User: What is the target, and where does the binder sit on it?

Reply: The target is a YidB family protein from Bradyrhizobium, possibly a single domain of it. An antibody Fv is modelled against its N-terminal loop and a neighbouring helical surface. All structures and binding effects here come from a prediction model, not from laboratory tests.

User: Here is the target sequence: MRPFDNFGNVFIGLAGQVAASGLPELLGAALKRSSIGNLQTVVDRLSSSGFADRVFSWADNQSKPSISPGEVAEALGPENVASLADSLGVPKESALNLLADKLPTAVGEATKHGEITVHRVRAAG

And the starting antibody, numbered sequentially along each chain: VH: EVQLLESGGGLVQPGGSLRLTCATSGFSFDISVLSWVRQAPGKGLEWVSSYFMLLLKSYYADSVKGRFTISRDNSKSTLSLHMNSLRAEDSALYFCAKHIPVDIESLAIDSWGQGTLVTVSS VL: DIQMTQSPSTLSASVGDRVTITCRASQSIDSYLAWYQQKPGKAPKLLIYTASTLQSGVPSRFSGSGSGTEFTLTISSLQPDDFATYYCQHSYNPLFTFGQGTKVEIK

Modelled complex:
């Protein structure tokens, strides 16, 4: 048993699911243990919460504009954030920071591999 | 396949600052654990600092705490070591090192760069 | 901090000898210990992780054993390529300290 700070439960609990697959599979495993379920749900909630343009940019792999932890929290809602934090064994702030940091890359990779679908939202014009 | 390429070493006066950079490729940077390990001339290996990319968590040896800051740039897959208040005992070859992928609990270092030399001298 | 102490600091041996290097941790680190080999002017190379698991590509004459606080690296029949300095390192917590090293020299 290793005494790791906030890292130990996340690292050990996900270690067997990550190596060959990369970031989308790691996040998918964590999300599956939570009420969120999968990466597609995260993408769908972000898109419906006013962040569709950013999600599309990530999926298109042209640019990776950032998203804040607060914006992720707004899209997911408090119950989903709490469930994810509990499944990872970390504080809610740490879970939100993880998602905010990792989502741009994870969405791009998952879309490239056909693991999720992101629909273009037509802008007025 | 895995590549770690350090740069930014050089000669600096005591009290000065340097920024080391490690350019990486051939592995999933966003979920990796990377370290700086240094070796003074004729001496052993000394762990300096690590960054756990998954949880955005950094750790430092006591000897460098408060003086060195480890950081990363995801867009470039680079790790940096910002060194301030440098002392003669910080003179060493600084290696960038990659730990075994997260699916293995070991956290041993399985890949090393060639190092970049830092000399702190008046 | 977990202190790692290697013995001996220097070891003189001949080709064909059985070489044993020990590493002692200041507290139990379970089996979270790695062994590295380093030759002059080169970066270290991983030999063994998790106390006894041989890294891919490492010759089978290298082996590791131990748990808790006492660990050994054994070279069953020393070869010319094995004259180097060897380090242990724990990964029990995120302060990944090294032992001071053991230099294996030609007798």
């Amino acid at each position: 048993m290793r005494p790791f700070d906030n890292f130990g439960n996340v690292f050990i609990g996900l270690a067997g699911q990550v190596a060959a697959s990369g970031l989308p599979e790691l996040l998918g495993a964590a999300l599956k243990r939570s009420s969120i379920g999968n990466l597609q749900t995260v993408v769908d909630r972000l898109s419906s919460s006013g962040f569709a343009d950013r999600v599309f940019s990530w999926a298109d792999n042209q640019s990776k504009p950032s998203i804040s932890p607060g914006e992720v929290a707004e899209a997911l809602g408090p119950e989903n954030v709490a469930s994810l934090a509990d499944s990872l064994g970390v504080p809610k702030e740490s879970a939100l920071n993880l998602l905010a940091d990792k989502l741009p890359t994870a969405v791009g990779e998952a879309t490239k591999h056909g693991e999720i679908t992101v629909h273009r939202v037509r802008a007025a014009g | 396949e895995v590549q770690l390429l350090e740069s930014g070493g050089g000669l600096v006066q005591p009290g000065g600052s340097l920024r080391l950079t490690c350019a990486t490729s051939g592995f999933s940077f966003d979920i990796s654990v990377l370290s700086w390990v240094r070796q003074a001339p004729g001496k052993g290996l000394e762990w300096v600092s690590s960054y756990f990319m998954l949880l955005l968590k950094s750790y430092y040896a006591d000897s460098v705490k408060g003086r060195f800051t480890i950081s990363r740039d995801n867009s470039k897959s680079t790790l940096s070591l910002h060194m301030n208040s440098l002392r003669a005992e910080d003179s060493a070859l600084y290696f960038c090192a990659k730990h075994i992928p997260v699916d293995i609990e070991s956290l041993a270092i399985d890949s090393w760069g060639q190092g970049t030399l830092v000399t702190v001298s008046s | 901090d977990i202190q790692m102490t290697q013995s001996p600091s220097t070891l003189s041996a001949s080709v064909g000898d059985r070489v044993t290097i020990t590493c002692r941790a200041s507290q139990s680190i379970d089996s979270y210990l790695a062994w590295y080999q380093q030759k002059p002017g080169k970066a270290p190379k991983l030999l063994i992780y998790t106390a006894s698991t041989l890294q891919s590509g490492v010759p089978s004459r290298f082996s590791g054993s131990g748990s808790g606080t006492e660990f050994t690296l054994t070279i069953s029949s020393l070869q010319p390529d094995d004259f180097a300095t060897y380090y242990c390192q724990h990964s029990y917590n995120p302060l990944f300290t090294f032992g001071q090293g053991t230099k294996v020299e030609i007798k």

What touches what?

Reply: The target's Arg2, Pro3 and Phe4 meet the light chain, with heavy-chain residues also reaching Arg2 and Phe4. Heavy-chain CDR-H1 and CDR-H2 cover the target's hydrophobic Phe7, Leu23, Leu26 and Leu98, beside its charged Asp101 and Lys102. This design is our first reference, and each step modifies the best design so far.

User: Is heavy-chain D103N+E105Y better, worse or the same for binding?

Reply: Worse, by prediction. In CDR-H3, Asp103 has no steady contact, while Glu105 makes a backbone hydrogen bond with the target's Arg2. The variant has no reliable pose, so the cause is unclear, though removing negative charge near an arginine may hurt.

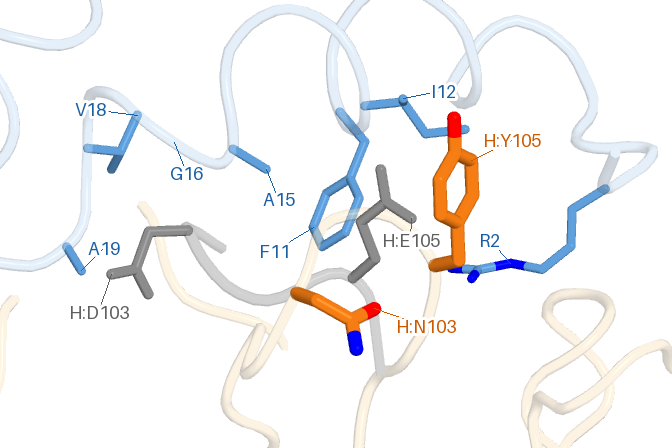
Heavy-chain D103N+E105Y overlaid on the reference pose near target Arg2, Ile12 and Ala15, with old side chains gray, new ones orange and target residues blue. Here and below, any dashes link polar atoms that lie close in one sampled model; a bond that most other predictions lack is treated as absent in the text.

User: Would heavy-chain L54Y+E105F with light-chain P94F make a stronger or weaker candidate?

Reply: Weaker, the model suggests. Heavy-chain Leu54 rests against the target's Leu26 and Leu98, and light-chain Pro94 against its Phe4. The new aromatic rings may crowd these fits or disturb the Arg2 bond, but no dependable placement emerges to check.

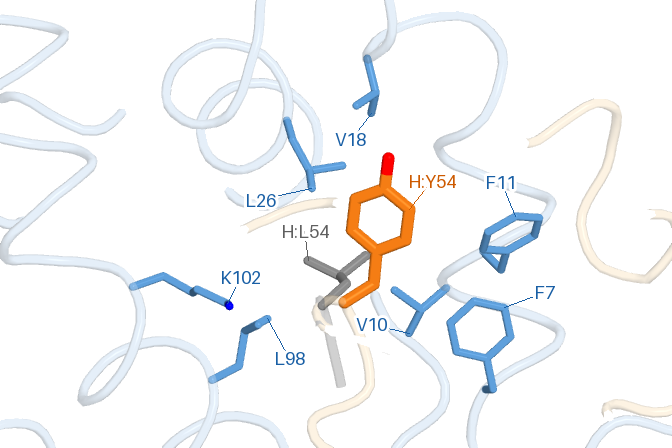
Heavy-chain L54Y overlaid on the reference pose near target Phe11, Leu26 and Leu98.

User: Is heavy-chain L54M+D103S an improvement over the reference?

Reply: No, it is a predicted step backward. Methionine keeps position 54 hydrophobic, and serine replaces an aspartate with no steady partner. Yet the pose becomes uncertain, and the old contacts do not explain why.

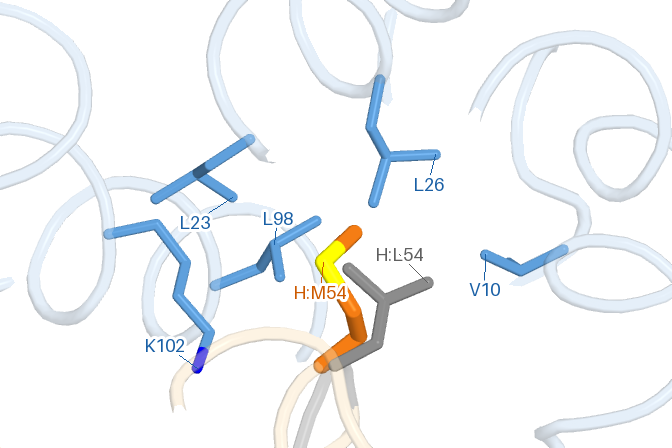
Heavy-chain L54M overlaid on the reference pose near target Leu23, Leu26 and Leu98.

User: Does heavy-chain V102F+D103A with light-chain Y92Q weaken or strengthen the association?

Reply: It is expected to weaken it. Heavy-chain Val102 only grazes the target's Ala15 and Val18, while light-chain Tyr92 lies against its Arg2 and Pro3. Losing that ring, or adding bulk in CDR-H3, could be responsible; the variant cannot be placed with confidence.

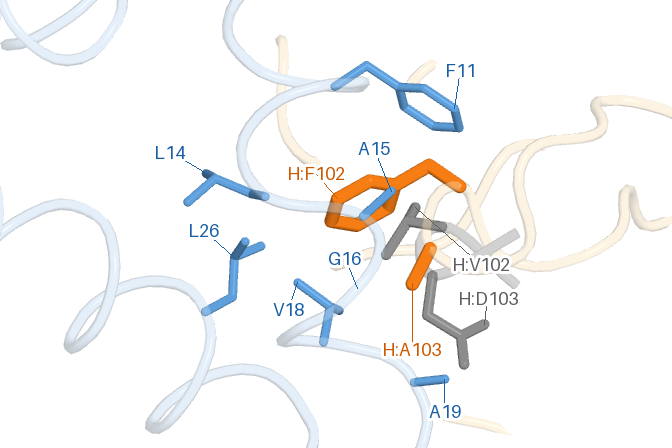
Heavy-chain V102F+D103A overlaid on the reference pose near target Phe11, Ala15 and Val18.

User: Does heavy-chain L56Q with light-chain D30G improve binding, or is it a liability?

Reply: It is a predicted liability. Heavy-chain Leu56 leans on the target's Asp101, and light-chain Asp30 has no lasting contact. Glutamine might seem a natural neighbour for aspartate, but no trustworthy pose shows them pairing.

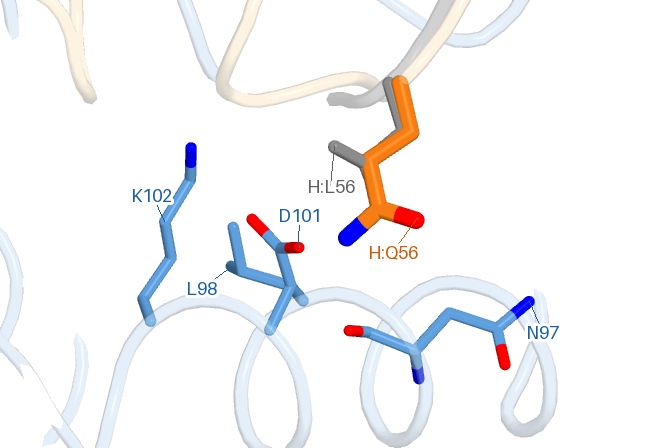
Heavy-chain L56Q overlaid on the reference pose near target Asn97, Asp101 and Lys102.

User: Does heavy-chain D30F with light-chain D30N weaken the interaction?

Reply: Yes, the modelled interaction weakens. Heavy-chain Asp30 touches the target's Leu23, forms a salt bridge and backbone hydrogen bond with Lys102, and hydrogen-bonds to Thr105. Phenylalanine cannot make those polar side-chain interactions and may be too bulky, though the pose is too uncertain to tell.

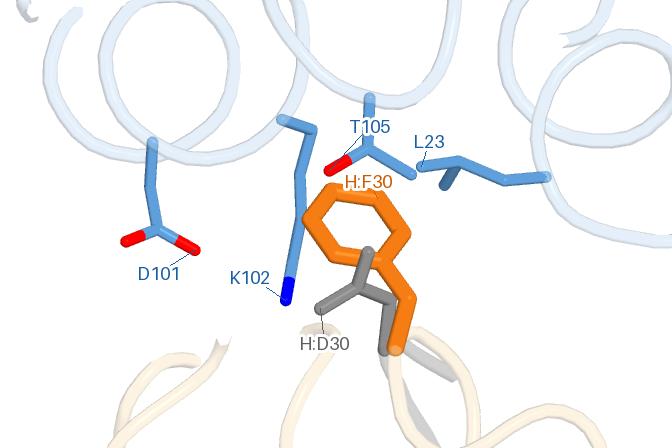
Heavy-chain D30F overlaid on the reference pose near target Leu23, Lys102 and Thr105.

User: How does heavy-chain F52Y+L107S compare with the reference?

Reply: It is predicted to be worse. Both original residues press against the target's Phe4. The replacements add polar hydroxyls, and serine removes hydrophobic bulk, which probably suits that ring poorly. No convincing pose results.

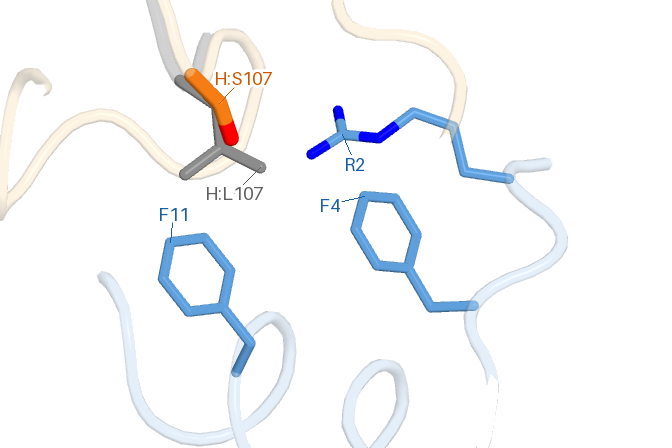
Heavy-chain L107S overlaid on the reference pose near target Arg2, Phe4 and Phe11.

User: Would light-chain Y32L+S91G be a stronger or weaker candidate?

Reply: Stronger, by prediction, and it becomes the reference. Leu32 still touches the target's Arg2 but loses tyrosine's hydrogen bond, while Gly91 keeps the backbone bond. The gains lie elsewhere: heavy-chain Asn74 hydrogen-bonds to the target's Asp101, heavy-chain Val102 reaches Ile12, and light-chain Asn93 meets Pro3. The smaller side chains may let the antibody settle differently.

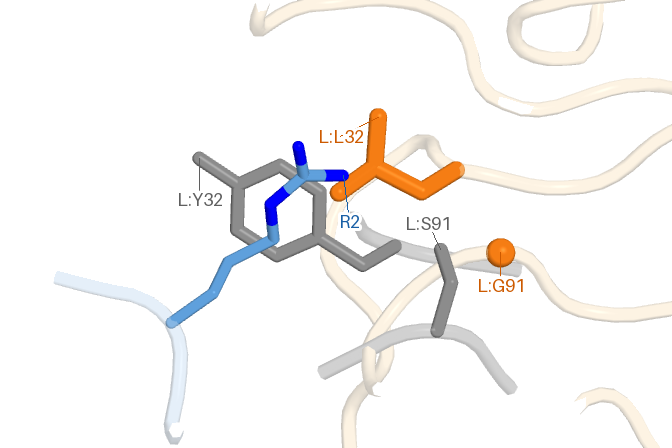
Light-chain Y32L+S91G beside target Arg2.

User: Does heavy-chain L54M+D103S with light-chain N93T improve on that?

Reply: No, it is a large predicted setback. In the reference, heavy-chain Leu54 touches the target's Phe11 and Leu26, and light-chain Asn93 touches Pro3. Threonine could disturb the latter contact, but with no reliable pose the blame cannot be assigned.

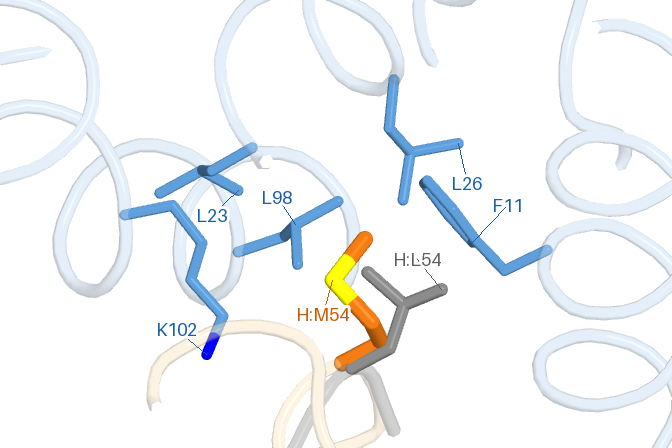
Heavy-chain L54M overlaid on the reference pose near target Phe11, Leu26 and Leu98.

User: Does heavy-chain D30L+K57I weaken or strengthen the association?

Reply: It strengthens the modelled association, and both mutations carry forward. Leu30 gives up the salt bridge to the target's Lys102 and the hydrogen bond to Thr105, but keeps the backbone bond and still packs against both residues and Leu23. It also removes a negative charge near the target's Asp101. Lys57 now only brushes the target's Asp5, whereas Ile57 reaches Phe7. Hydrophobic contact and less repulsion plausibly outweigh the losses, which include heavy-chain Leu55's contact with the target's Gly8.

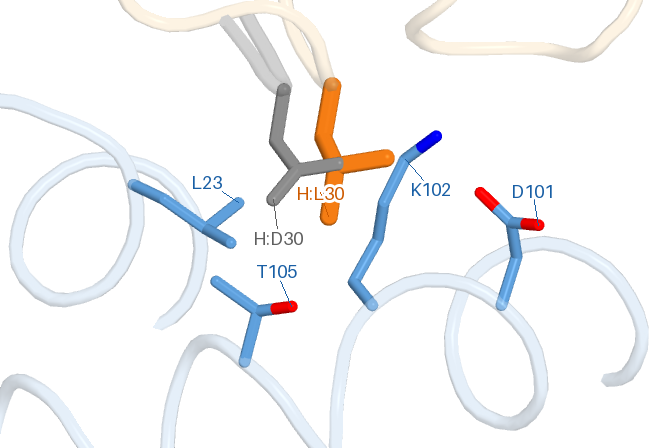
Heavy-chain D30L beside target Leu23, Asp101, Lys102 and Thr105.

User: Is heavy-chain L55I with light-chain L32Y a help or a liability?

Reply: It is predicted to help, giving a new reference. Heavy-chain Ile55 keeps the contact with the target's Phe7, and the restored light-chain Tyr32 keeps that with Arg2. Heavy-chain Arg72 now lies near the target's like-charged Lys102, so the contacts do not explain the gain.

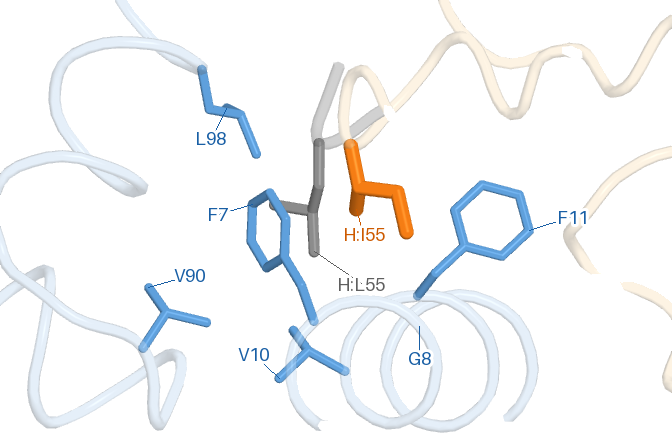
Heavy-chain L55I near target Phe7, Phe11 and Leu98.

User: Does heavy-chain L54M+D103S with light-chain G91S weaken the interaction?

Reply: No, the predicted interaction tightens, and this becomes the reference. Heavy-chain Leu54 touches just the target's Phe11, whereas flexible Met54 also reaches Leu23, Leu26, Leu27 and Leu98. Heavy-chain Ser103 meets the target's Ala15, and heavy-chain Val102 and Glu105 gain contact with Ile12. Light-chain Ser91 retains the backbone bond to the target's Arg2. The same heavy-chain pair fares badly in earlier steps, so its value seems to depend on the surrounding residues.

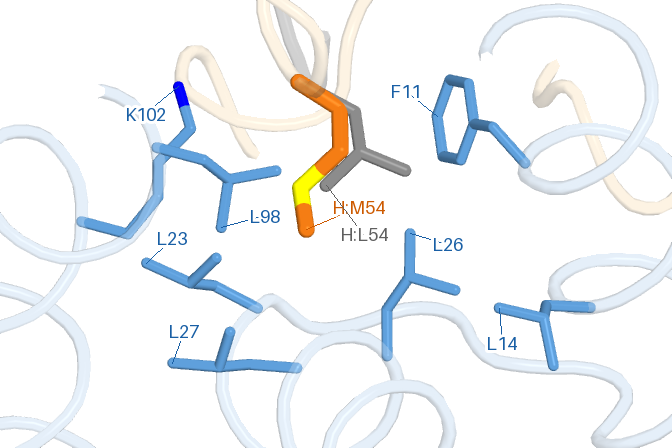
Heavy-chain L54M among target Phe11, Leu23, Leu26, Leu27 and Leu98.

User: Is heavy-chain L30S+M54L+I104Y better, worse or the same?

Reply: Far worse, in the prediction. Ser30 keeps the backbone bond to the target's Lys102 but loses leucine's packing. Leu54 retreats to the target's Phe11 alone, and position 104 has no steady contact either way. Heavy-chain Ser103 and light-chain Asn93 also lose their partners. Thinner hydrophobic coverage is the likely cost.

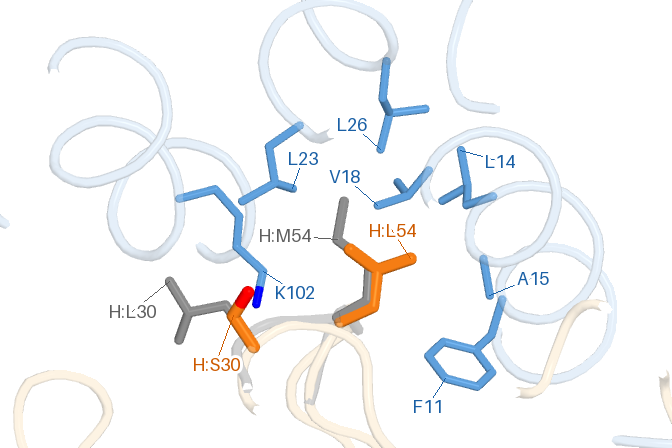
Heavy-chain L30S+M54L near target Phe11, Leu23, Leu26 and Lys102.

User: Would heavy-chain I31L+L56M be a stronger or weaker candidate?

Reply: Much weaker, the model suggests. Ile31 fits against the target's Gly22, Leu23 and Leu26, and Leu56 against its Asn97 and Asp101. Both mutations preserve hydrophobicity, yet no dependable pose remains, so shape may matter at one or both positions.

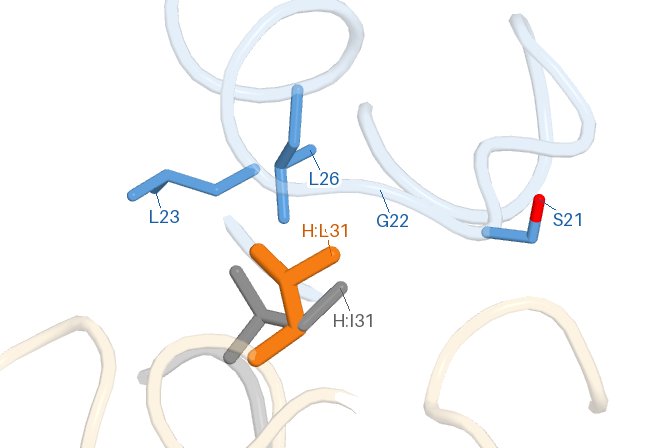
Heavy-chain I31L overlaid on the reference pose near target Gly22, Leu23 and Leu26.

User: Is heavy-chain L107D with light-chain Y32Q+S91Y an improvement?

Reply: No, it is a major predicted step backward. Heavy-chain Asp107 trades contact with the target's Phe4 for a salt bridge to Arg2. Light-chain Gln32 and Tyr91 keep their Arg2 contacts, but heavy-chain Glu105 loses its backbone bond there. Heavy-chain Met54 slips off the target's Leu27, and light-chain Asn93 off Pro3. The new salt bridge apparently cannot repay these losses.

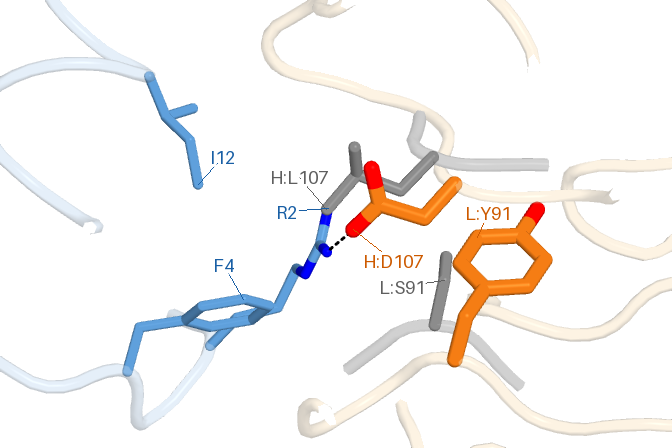
Heavy-chain L107D and light-chain S91Y near target Arg2, Phe4 and Ile12.

User: Which design comes out best?

Reply: The one from the step combining heavy-chain L54M+D103S with light-chain G91S. It is predicted to be far better than the start, with a confidently modelled interface. It carries heavy-chain D30L+L54M+L55I+K57I+D103S, and its light chain is back to the original.

Its sequence is: VH: EVQLLESGGGLVQPGGSLRLTCATSGFSFLISVLSWVRQAPGKGLEWVSSYFMMILISYYADSVKGRFTISRDNSKSTLSLHMNSLRAEDSALYFCAKHIPVSIESLAIDSWGQGTLVTVSS VL: DIQMTQSPSTLSASVGDRVTITCRASQSIDSYLAWYQQKPGKAPKLLIYTASTLQSGVPSRFSGSGSGTEFTLTISSLQPDDFATYYCQHSYNPLFTFGQGTKVEIK

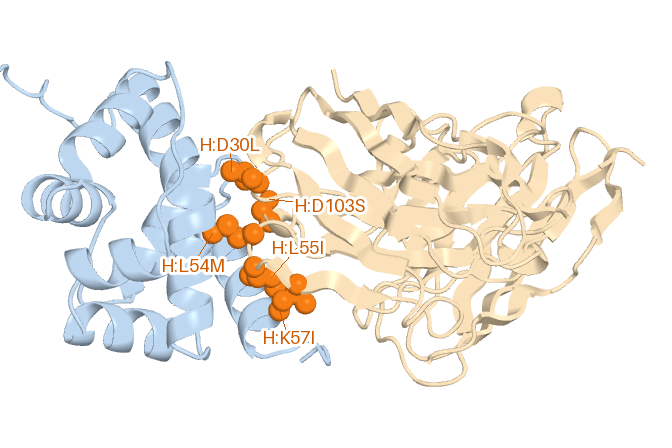
The final complex, with the target pale blue, the binder pale orange and side chains that differ from the start as orange spheres.

User: What does this target want from a binder?

Reply: The predictions favor broad hydrophobic coverage of its helices. That means aliphatic side chains at heavy-chain 30 and 31 against the target's Leu23, methionine at 54 reaching Phe11 and the leucine cluster, isoleucine at 55 on Phe7 and Phe11, and leucine at 56 by Asn97 and Asp101. Compact heavy-chain Val102 and Ser103 cover the target's Ala15. Since every step combines mutations, these individual preferences are inferences.

At the target's N-terminus, the models favor surrounding Phe4 with nonpolar heavy-chain Phe52 and Leu107 and light-chain Pro94, and laying light-chain Tyr92 against Arg2 and Pro3. Backbone hydrogen bonds hold the target's Arg2 and Lys102, while heavy-chain Arg72 and Asn74 supply polar partners for Asp101.

They disfavor variants with polar replacements around the target's Phe4, or with new aromatic bulk at heavy-chain 30, 54, 102 or 105. Above all, they suggest keeping hydrophobic packing rather than trading it for a salt bridge.